The starting design is a 70-residue minibinder that lays two helices against sorbitol dehydrogenase from Agrobacterium larrymoorei.

Target sequence: MTAELSAFIRLSSILTGYSPLKLGAAAVAPTYYRLLEKVLQPAIFEALKKSASAFSAENDAQAEADVAILLKDRMLGPVLQNLITVWYTGTWSALPAEWKQQFGDSTYDITHVVSSEAYKGGLQWLAAGGHASGANHQGFAAWSLPPQGIPA

Starting binder: LRRLFLRIAIKMVKKNLRQARAAHRAIMRSGKYPEEEVEAAEEQIDSKEDALEMLQEKLAEAEASDDDDD

A model of the two together, with the target as the first chain:
């Protein structure tokens, strides 16, 4: 696992509250990393990577505080909000028109389902599997695939 | 704080759900989409409703812990 992907997974862990181990085991983390590279202008993606790499590796409380500050950033904040949405729903949401007016448009920044694997492997699937009532035909449970190596 | 990130997630999923519902209404109004795309739009709504419910439960649990703190 590359240092850049590891930093992305740690950022995602802070944003979602799921452990880095669980996010890595979902197998969609590289897909979401490449999604961001595709939907963001290169300079913005580099700024996101730089910020993610700068969070303290040793002080989780400080890293969480820095992520909370980054969520208020006019450029990267909305990107992080849409990243949260991707993790929970498998769906990239287009950045707001006002954001695009200020920071620029990108061809692939359109609302779309990232992939069937991302949809099935998202946090919605993990939450449903871990907290299901047991008797329901929940939509995501009907889409079940073999476990993606989720540790015990 | 954990509650901050949960509130943001709820806000974003609610927005995403409104968009999914609007897309479904447009698909139904059009009448031009194959049944498979209609069903996919319905599944998107269902999955986002499930995610929202789960997030709201997690937030309620986090808020209850604060109220129980002596």
């Amino acid at each position: 696992m590359t240092a850049e992907l590891s930093a992305f997974i740690r950022l995602s862990s802070i944003l979602t509250g799921y452990s880095p181990l669980k996010l890595g085991a979902a197998a969609v983390a590289p897909t979401y990393y490449r999604l961001l590279e595709k939907v963001l202008q290169p300079a913005i993606f580099e700024a996101l990577k730089k910020s993610a790499s700068a969070f303290s590796a040793e002080n989780d409380a400080q890293a969480e505080a820095d992520v909370a500050i980054l969520l208020k950033d006019r450029m990267l904040g909305p990107v992080l909000q849409n990243l949260i949405t991707v993790w929970y729903t498998g769906t990239w949401s287009a950045l707001p028109a006002e954001w695009k007016q200020q920071f620029g448009d990108s061809t692939y920044d359109i609302t779309h389902v990232v992939s069937s694997e991302a949809y099935k492997g998202g946090l919605q699937w993990l939450a449903a599997g871990g907290h299901a009532s047991g008797a329901n035909h929940q939509g995501f449970a009907a889409w079940s695939l073999p476990p993606q190596g989720i540790p015990a | 704080l954990r509650r901050l990130f949960l509130r943001i997630a709820i806000k974003m999923v609610k927005k995403n759900l409104r968009q999914a519902r609007a897309a479904h209404r447009a698909i139904m109004r059009s009448g031009k989409y194959p049944e498979e795309e209609v069903e996919a739009a319905e599944e998107q709504i269902d999955s986002k409703e499930d995610a929202l419910e789960m997030l709201q439960e997690k937030l309620a649990e986090a808020e209850a812990s604060d109220d129980d703190d002596d």

Every structure here, and every verdict on whether binding rises, falls or holds, is computed rather than measured.

On the binder's first helix, F5 nestles among the target's I14, V67, A68 and L71, while I8 and M12 meet target Q81. The target's Y88 lies against binder A9 from that helix and M54 and L55 from the second. Binder K48 forms a hydrogen bond with target T91.

Is N16S with A51V favourable or unfavourable for binding? N16 rests on target T85 and hydrogen-bonds to target S93, while A51 meets target Q124. The prediction is strongly favourable, and this mutant becomes the parent, the design on which further substitutions are made. In a shifted pose, S16 only grazes the target, while V51 and the unchanged V13 settle on target Y88. More nonpolar cover for that ring may explain the gain, though neither substitution can be credited alone.

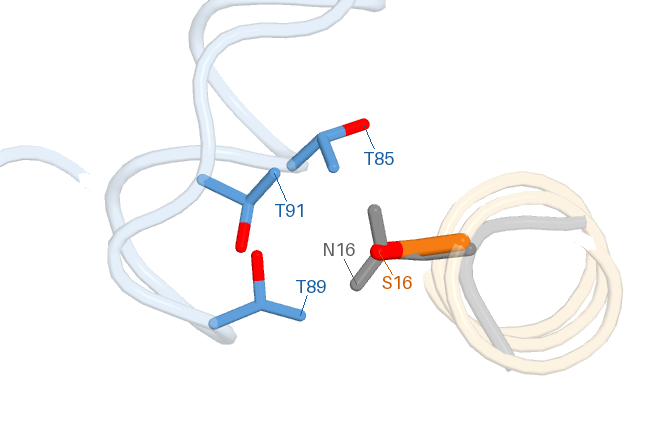
N16S is shown with the old side chain in gray, the new one in orange, and target T85, T89 and T91 in blue. Only one of the repeated predictions is pictured each time, with dashes for its possible hydrogen bonds; a bond that most other predictions lack is treated as absent in the text.

Would skipping A9W, K11Q, M12S and E36T mean missing a better binder? A9 sits on target Y88, M12 leans on target Q81, K11 brushes that glutamine, and E36 has no steady partner. No, predicted binding falls sharply, and the mutant cannot be placed reliably. Tryptophan may overcrowd the alanine's space, and serine gives up most of methionine's packing surface.

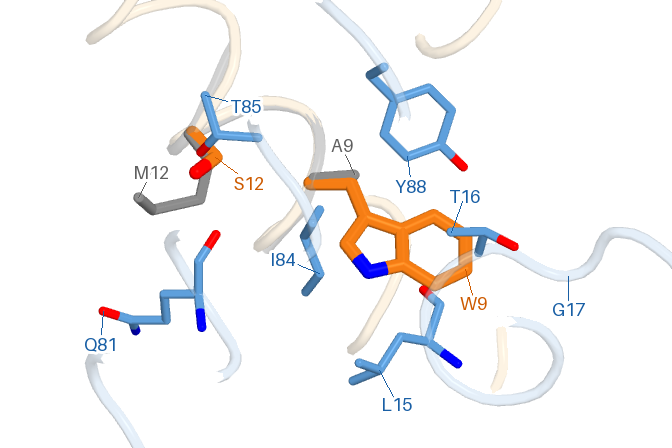
A9W and M12S are laid onto the parent's pose near target Q81, I84, T85 and Y88.

Would the binder do better or worse after M12T and Q44I? M12 lies against target Q81, and Q44 skims target T91 and V113. Much worse, the model says. T12 keeps that neighbour and adds a hydrogen bond to target T85, I44 makes only glancing contact, and binder V13 leaves target Y88. The new bond may be poor compensation for a long nonpolar side chain.

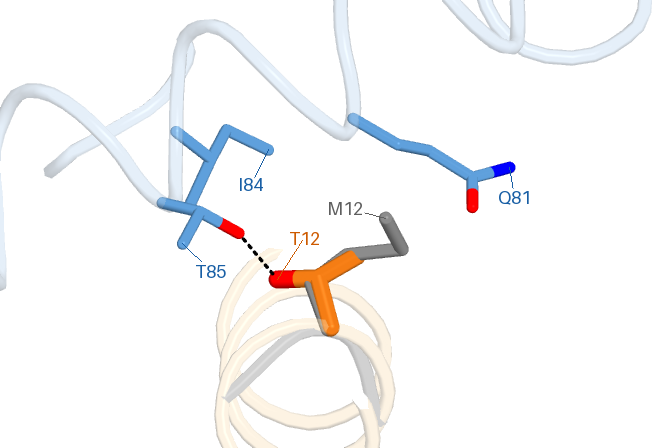
M12T appears beside target Q81, I84 and T85.

Are S16T, Y33F, E36Y and E37V together expected to enhance or reduce affinity? S16 grazes target T85, T89 and T91, E37 grazes target A132 and S133, and the other two lack steady contacts. They are expected to reduce it greatly. None of the new side chains packs firmly, and the binder loses both V13's contact with target Y88 and K48's bond to target T91. Threonine's extra methyl might nudge the helix, but the cause is not isolated.

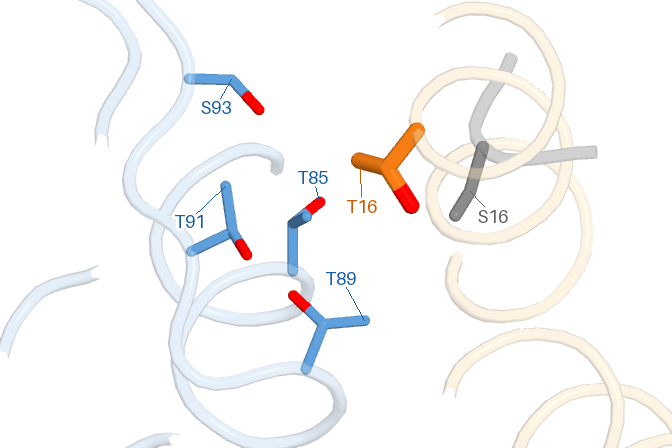
S16T is drawn with target T85, T89, T91 and S93.

Does the combination L4W, I8V, K32G and E36S favour binding? L4 lightly touches target A68, I8 now only skims target L71, Q81 and I84, and K32 and E36 make no lasting contact. It looks neutral in the prediction, so the parent stays. W4 covers target A68 and L71, V8 just reaches target I84, and the shifted binder picks up target L15 and W143 while releasing target A65. Added contacts evidently need not improve a design.

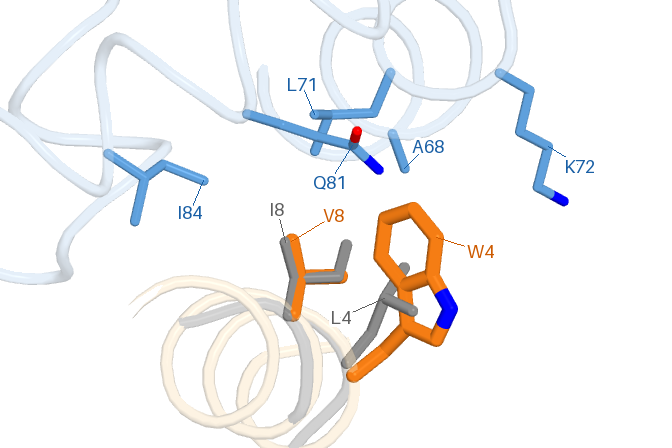
L4W and I8V are shown near target A68, L71, Q81 and I84.

Would anything be lost by passing over I8L with M54E? I8 sits loosely by target L71, Q81 and I84, and M54 by target Y18 and Y88. No, modelled binding is about the same, and the pair is not kept. L8 fits more snugly against the same neighbours, E54 meets target A127, and binder F5 and M12 gain packing. The contacts do not explain why this brings no benefit.

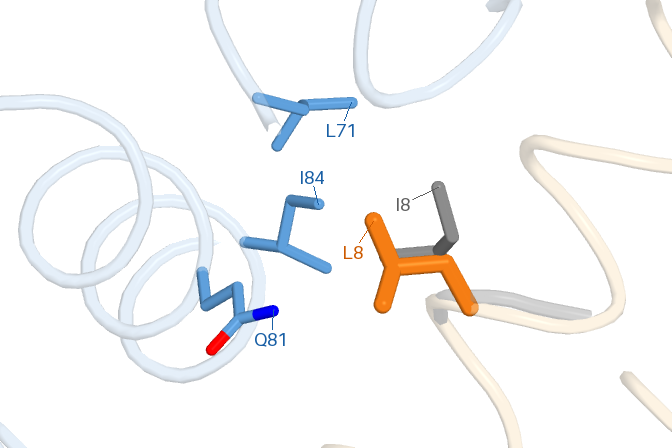
I8L is seen among target L71, Q81 and I84.

Would binding be stronger or weaker with V13T, E37F, A40T and V51L? Both valines press on target Y88, V13 also meets target T89, E37 grazes target A132 and S133, and A40 has no regular partner. It is predicted to be far weaker, with no dependable pose. Threonine puts a hydroxyl into a nonpolar contact and leucine changes the shape offered to the ring, so either could contribute.

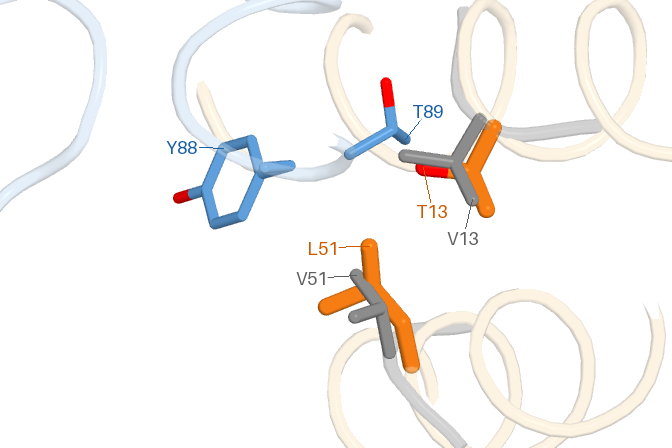
V51L and V13T are overlaid on the parent's pose beside target Y88 and T89.

Should V51I with L55F raise or lower affinity? V51 and L55 both rest on target Y88. A large drop is expected, and the model finds no convincing placement. Both replacements are hydrophobic but larger, which suggests that fit around this tyrosine matters as well as greasiness.

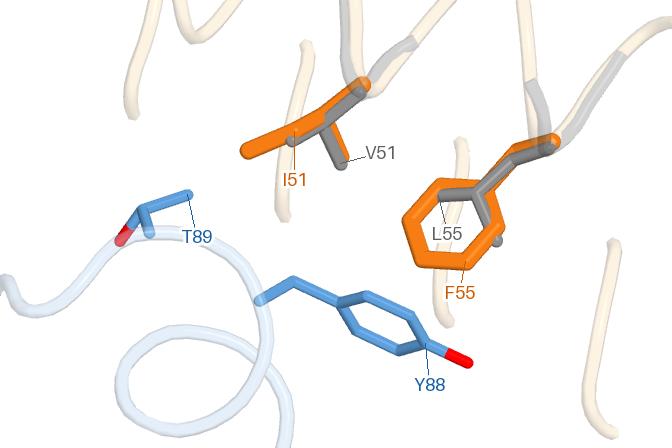
V51I and L55F are superimposed on the parent's pose by target Y88 and T89.

Is V51M with M54F helpful or harmful? V51 contacts target Y88, while M54 only brushes that ring and target Y18. Neither, by the prediction, and the parent is unchanged. M51 holds target Y88 and reaches target L126, F54 skims target Y18, and binder V13 slips off target Y88. Position 51 can thus take a larger residue in this setting, perhaps because unbranched methionine bends to fit.

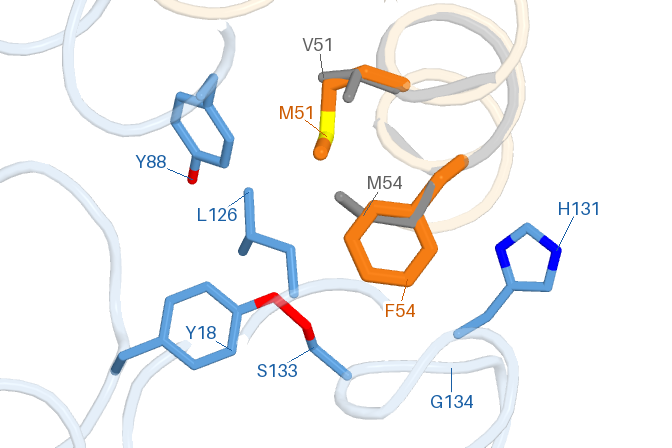
V51M and M54F are drawn with target Y18, Y88, L126 and H131.

Would discarding V13H with M54F throw away a better binder? V13 lies on target Y88 and T89, and M54 loosely adjoins target Y18 and Y88. No, computed binding declines steeply, and no trustworthy pose emerges. Since M54F is tolerated alongside V51M, suspicion falls on histidine, whose polar ring may not suit the valine's space.

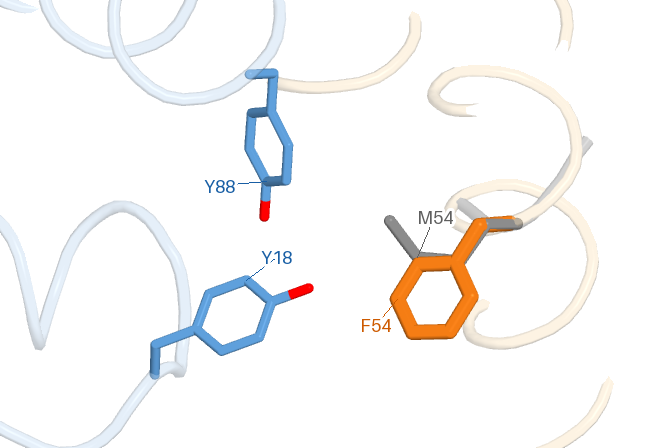
M54F is laid onto the parent's pose near target Y18 and Y88.

Does the binder fare better or worse with K11T, E37S, K48G and L55R? K48 lies along target T89 and bonds to target T91, L55 covers target Y88, and K11 and E37 touch the target only faintly. It is predicted to fare far worse. The binder adopts a different pose, with G48's backbone hydrogen-bonded to target Y18, R55 bonded to the backbone of target I14 and L15, and T11 and S37 unengaged. Removing two anchors from the second helix probably undoes the original fit.

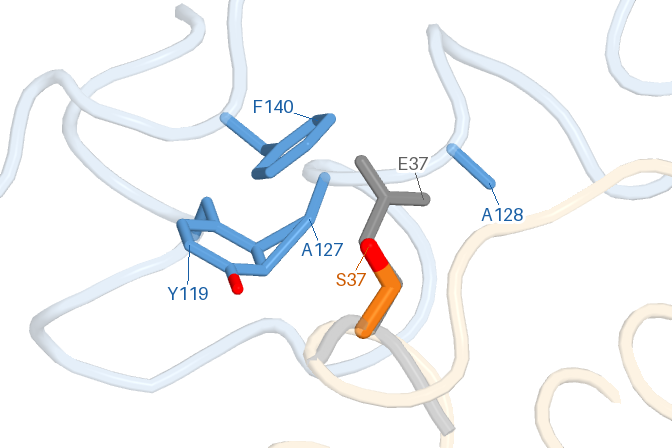
E37S is shown with target Y119, A127, A128 and F140.

Are L1Y, L4A, A23G and E36R likely to enhance affinity or reduce it? L1 rests on target E64 and A65, L4 brushes target A68, and A23 and E36 have no steady partners. They are expected to reduce it. Y1 keeps the old contacts and adds target A68, while the other replacements stay unengaged. The contacts offer little explanation, though glycine may destabilise the first helix.

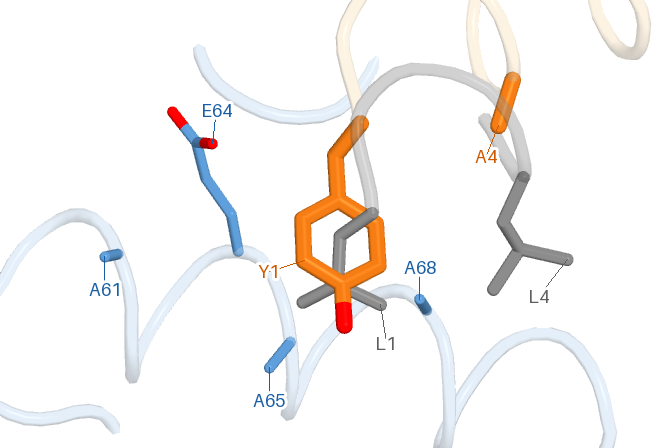
L1Y and L4A appear beside target A61, E64, A65 and A68.

Is the set I8F, M12D, Y33F and E36D favourable or unfavourable? I8 skims target L71, Q81 and I84, M12 leans on target Q81, and Y33 and E36 lack lasting contacts. It is computed to be very unfavourable, leaving the pose uncertain. A short, charged aspartate is probably costly to bury in methionine's place, and phenylalanine may crowd position 8.

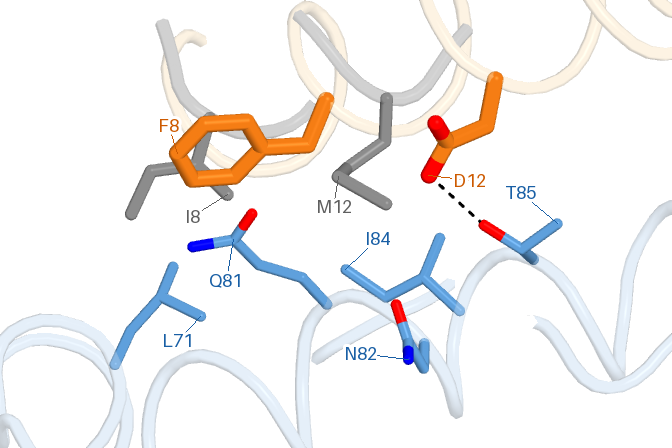
M12D and I8F are drawn with target L71, Q81, N82, I84 and T85.

Would leaving out M12Q, Q19S, Y33G and E37W forfeit an improvement? M12 presses on target Q81, Q19 grazes target S93 and T111, E37 grazes target A132 and S133, and Y33 has no steady contact. No, predicted binding declines. Q12 packs against target Q81 and hydrogen-bonds to its backbone and to target N82 and T85, while the other replacements find no partners. Those bonds may not repay the cost of stripping water from an amide, although the accompanying substitutions could also matter.

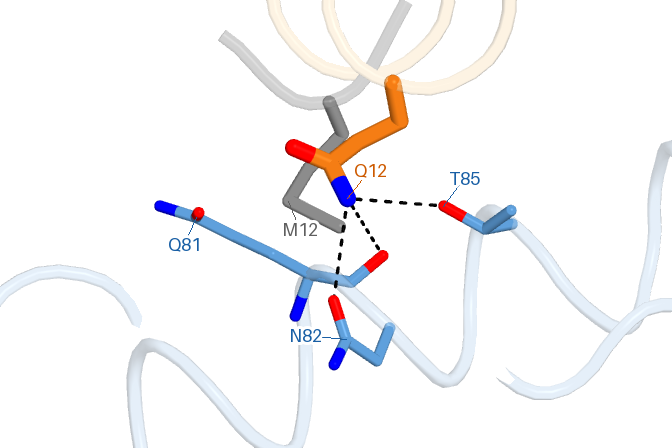
M12Q is seen next to target Q81, N82 and T85.

Would F5I with L55F bind better or worse? F5 sits among target I14, V67, A68 and L71, and L55 on target Y88. Far worse, according to the model, which cannot settle on a pose. Isoleucine may underfill the aromatic ring's site, but L55F also appears in an earlier poor mutant and may share the blame.

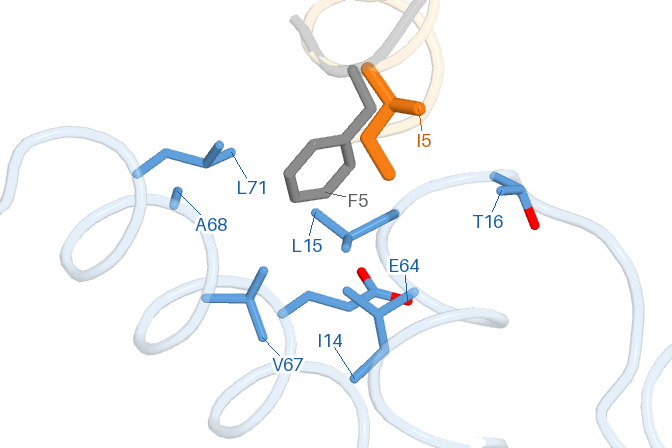
F5I is overlaid on the parent's pose among target I14, L15, V67, A68 and L71.

Should L1S, I8L, A23H and S30D strengthen or weaken affinity? L1 contacts target E64 and A65, I8 skims target L71, Q81 and I84, and A23 and S30 are unengaged. They are expected to strengthen it, and this mutant becomes the parent. L8 fits against target L71 and I84, H23 reaches target L145, and S1 and D30 make no steady contact. Binder F5 trades target A68 for target L15. The histidine's foothold on a target loop is a plausible contributor, since I8L is neutral when paired with M54E, but no substitution is tested alone.

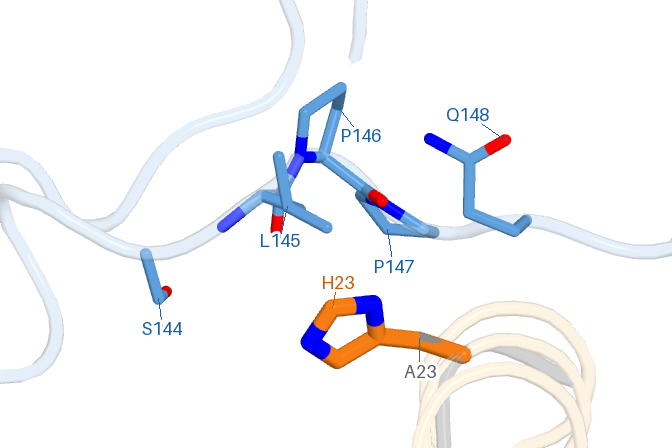
A23H is shown beside target S144, L145, P146, P147 and Q148.

Is M12S with R18I favourable for this parent? M12 now spans target Q81 and I84, while R18 has no regular partner. The prediction is strongly unfavourable. S12 hydrogen-bonds to the backbone of target Q81 and I18 stays unengaged, but binder L8 loses target I84 and binder V13 loses target Y88. Again, a polar bond seems unable to replace methionine's packing.

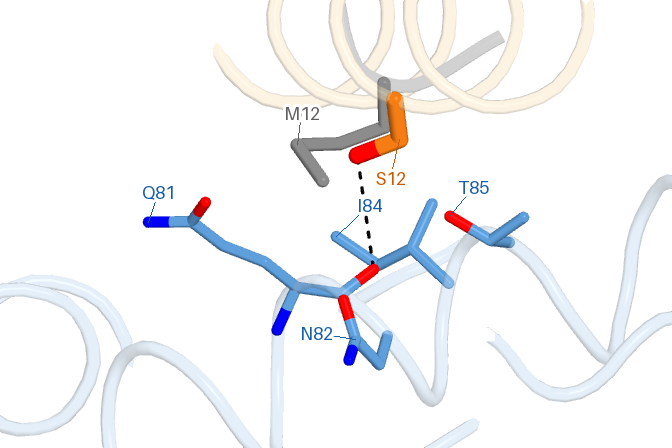
M12S is drawn with target Q81, N82, I84 and T85.

The best design overall carries N16S and A51V together with L1S, I8L, A23H and S30D, and it is predicted to bind far better than the start, in a confidently modelled pose.

Final binder: SRRLFLRLAIKMVKKSLRQARAHHRAIMRDGKYPEEEVEAAEEQIDSKEDVLEMLQEKLAEAEASDDDDD

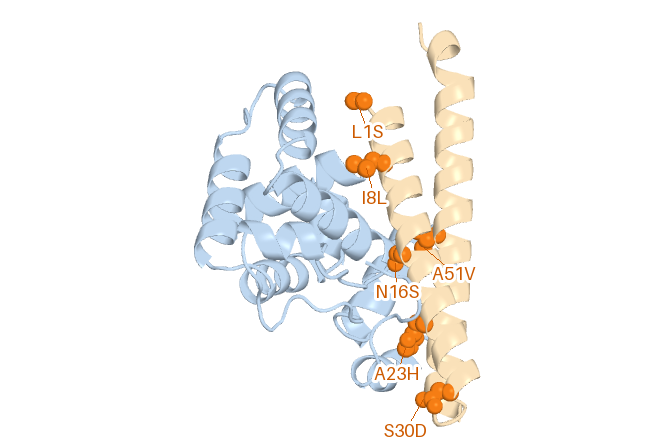
The final complex shows the target in pale blue and the binder in pale orange, with side chains that differ from the start as orange spheres.

For this target, the predictions favour well-fitted nonpolar side chains on two adjoining patches. On one, the binder's aromatic F5, aliphatic L8 and long, flexible M12 cover target I14, L15, V67, L71, Q81 and I84. On the other, binder A9, V13, V51, M54 and L55 surround target Y88, with small residues at 9 and 13, valine or possibly methionine at 51, leucine at 55, and more latitude at 54. Around this core, the binder has a small serine at 16, hydrogen bonds from K48 to target T91 and from E43 to target H137, and the rings of H23 and Y33 against target L145.

The clearest thing to avoid is a polar or charged residue at binder position 12, where every such mutant is predicted to bind worse, even with new hydrogen bonds. The predictions also disfavour mutants that remove F5 or K48, put large rings at 8 or 9, make 13 polar, place leucine or isoleucine at 51, or swap L55 for phenylalanine or arginine. Because these substitutions all arrive in groups, each individual preference remains an inference.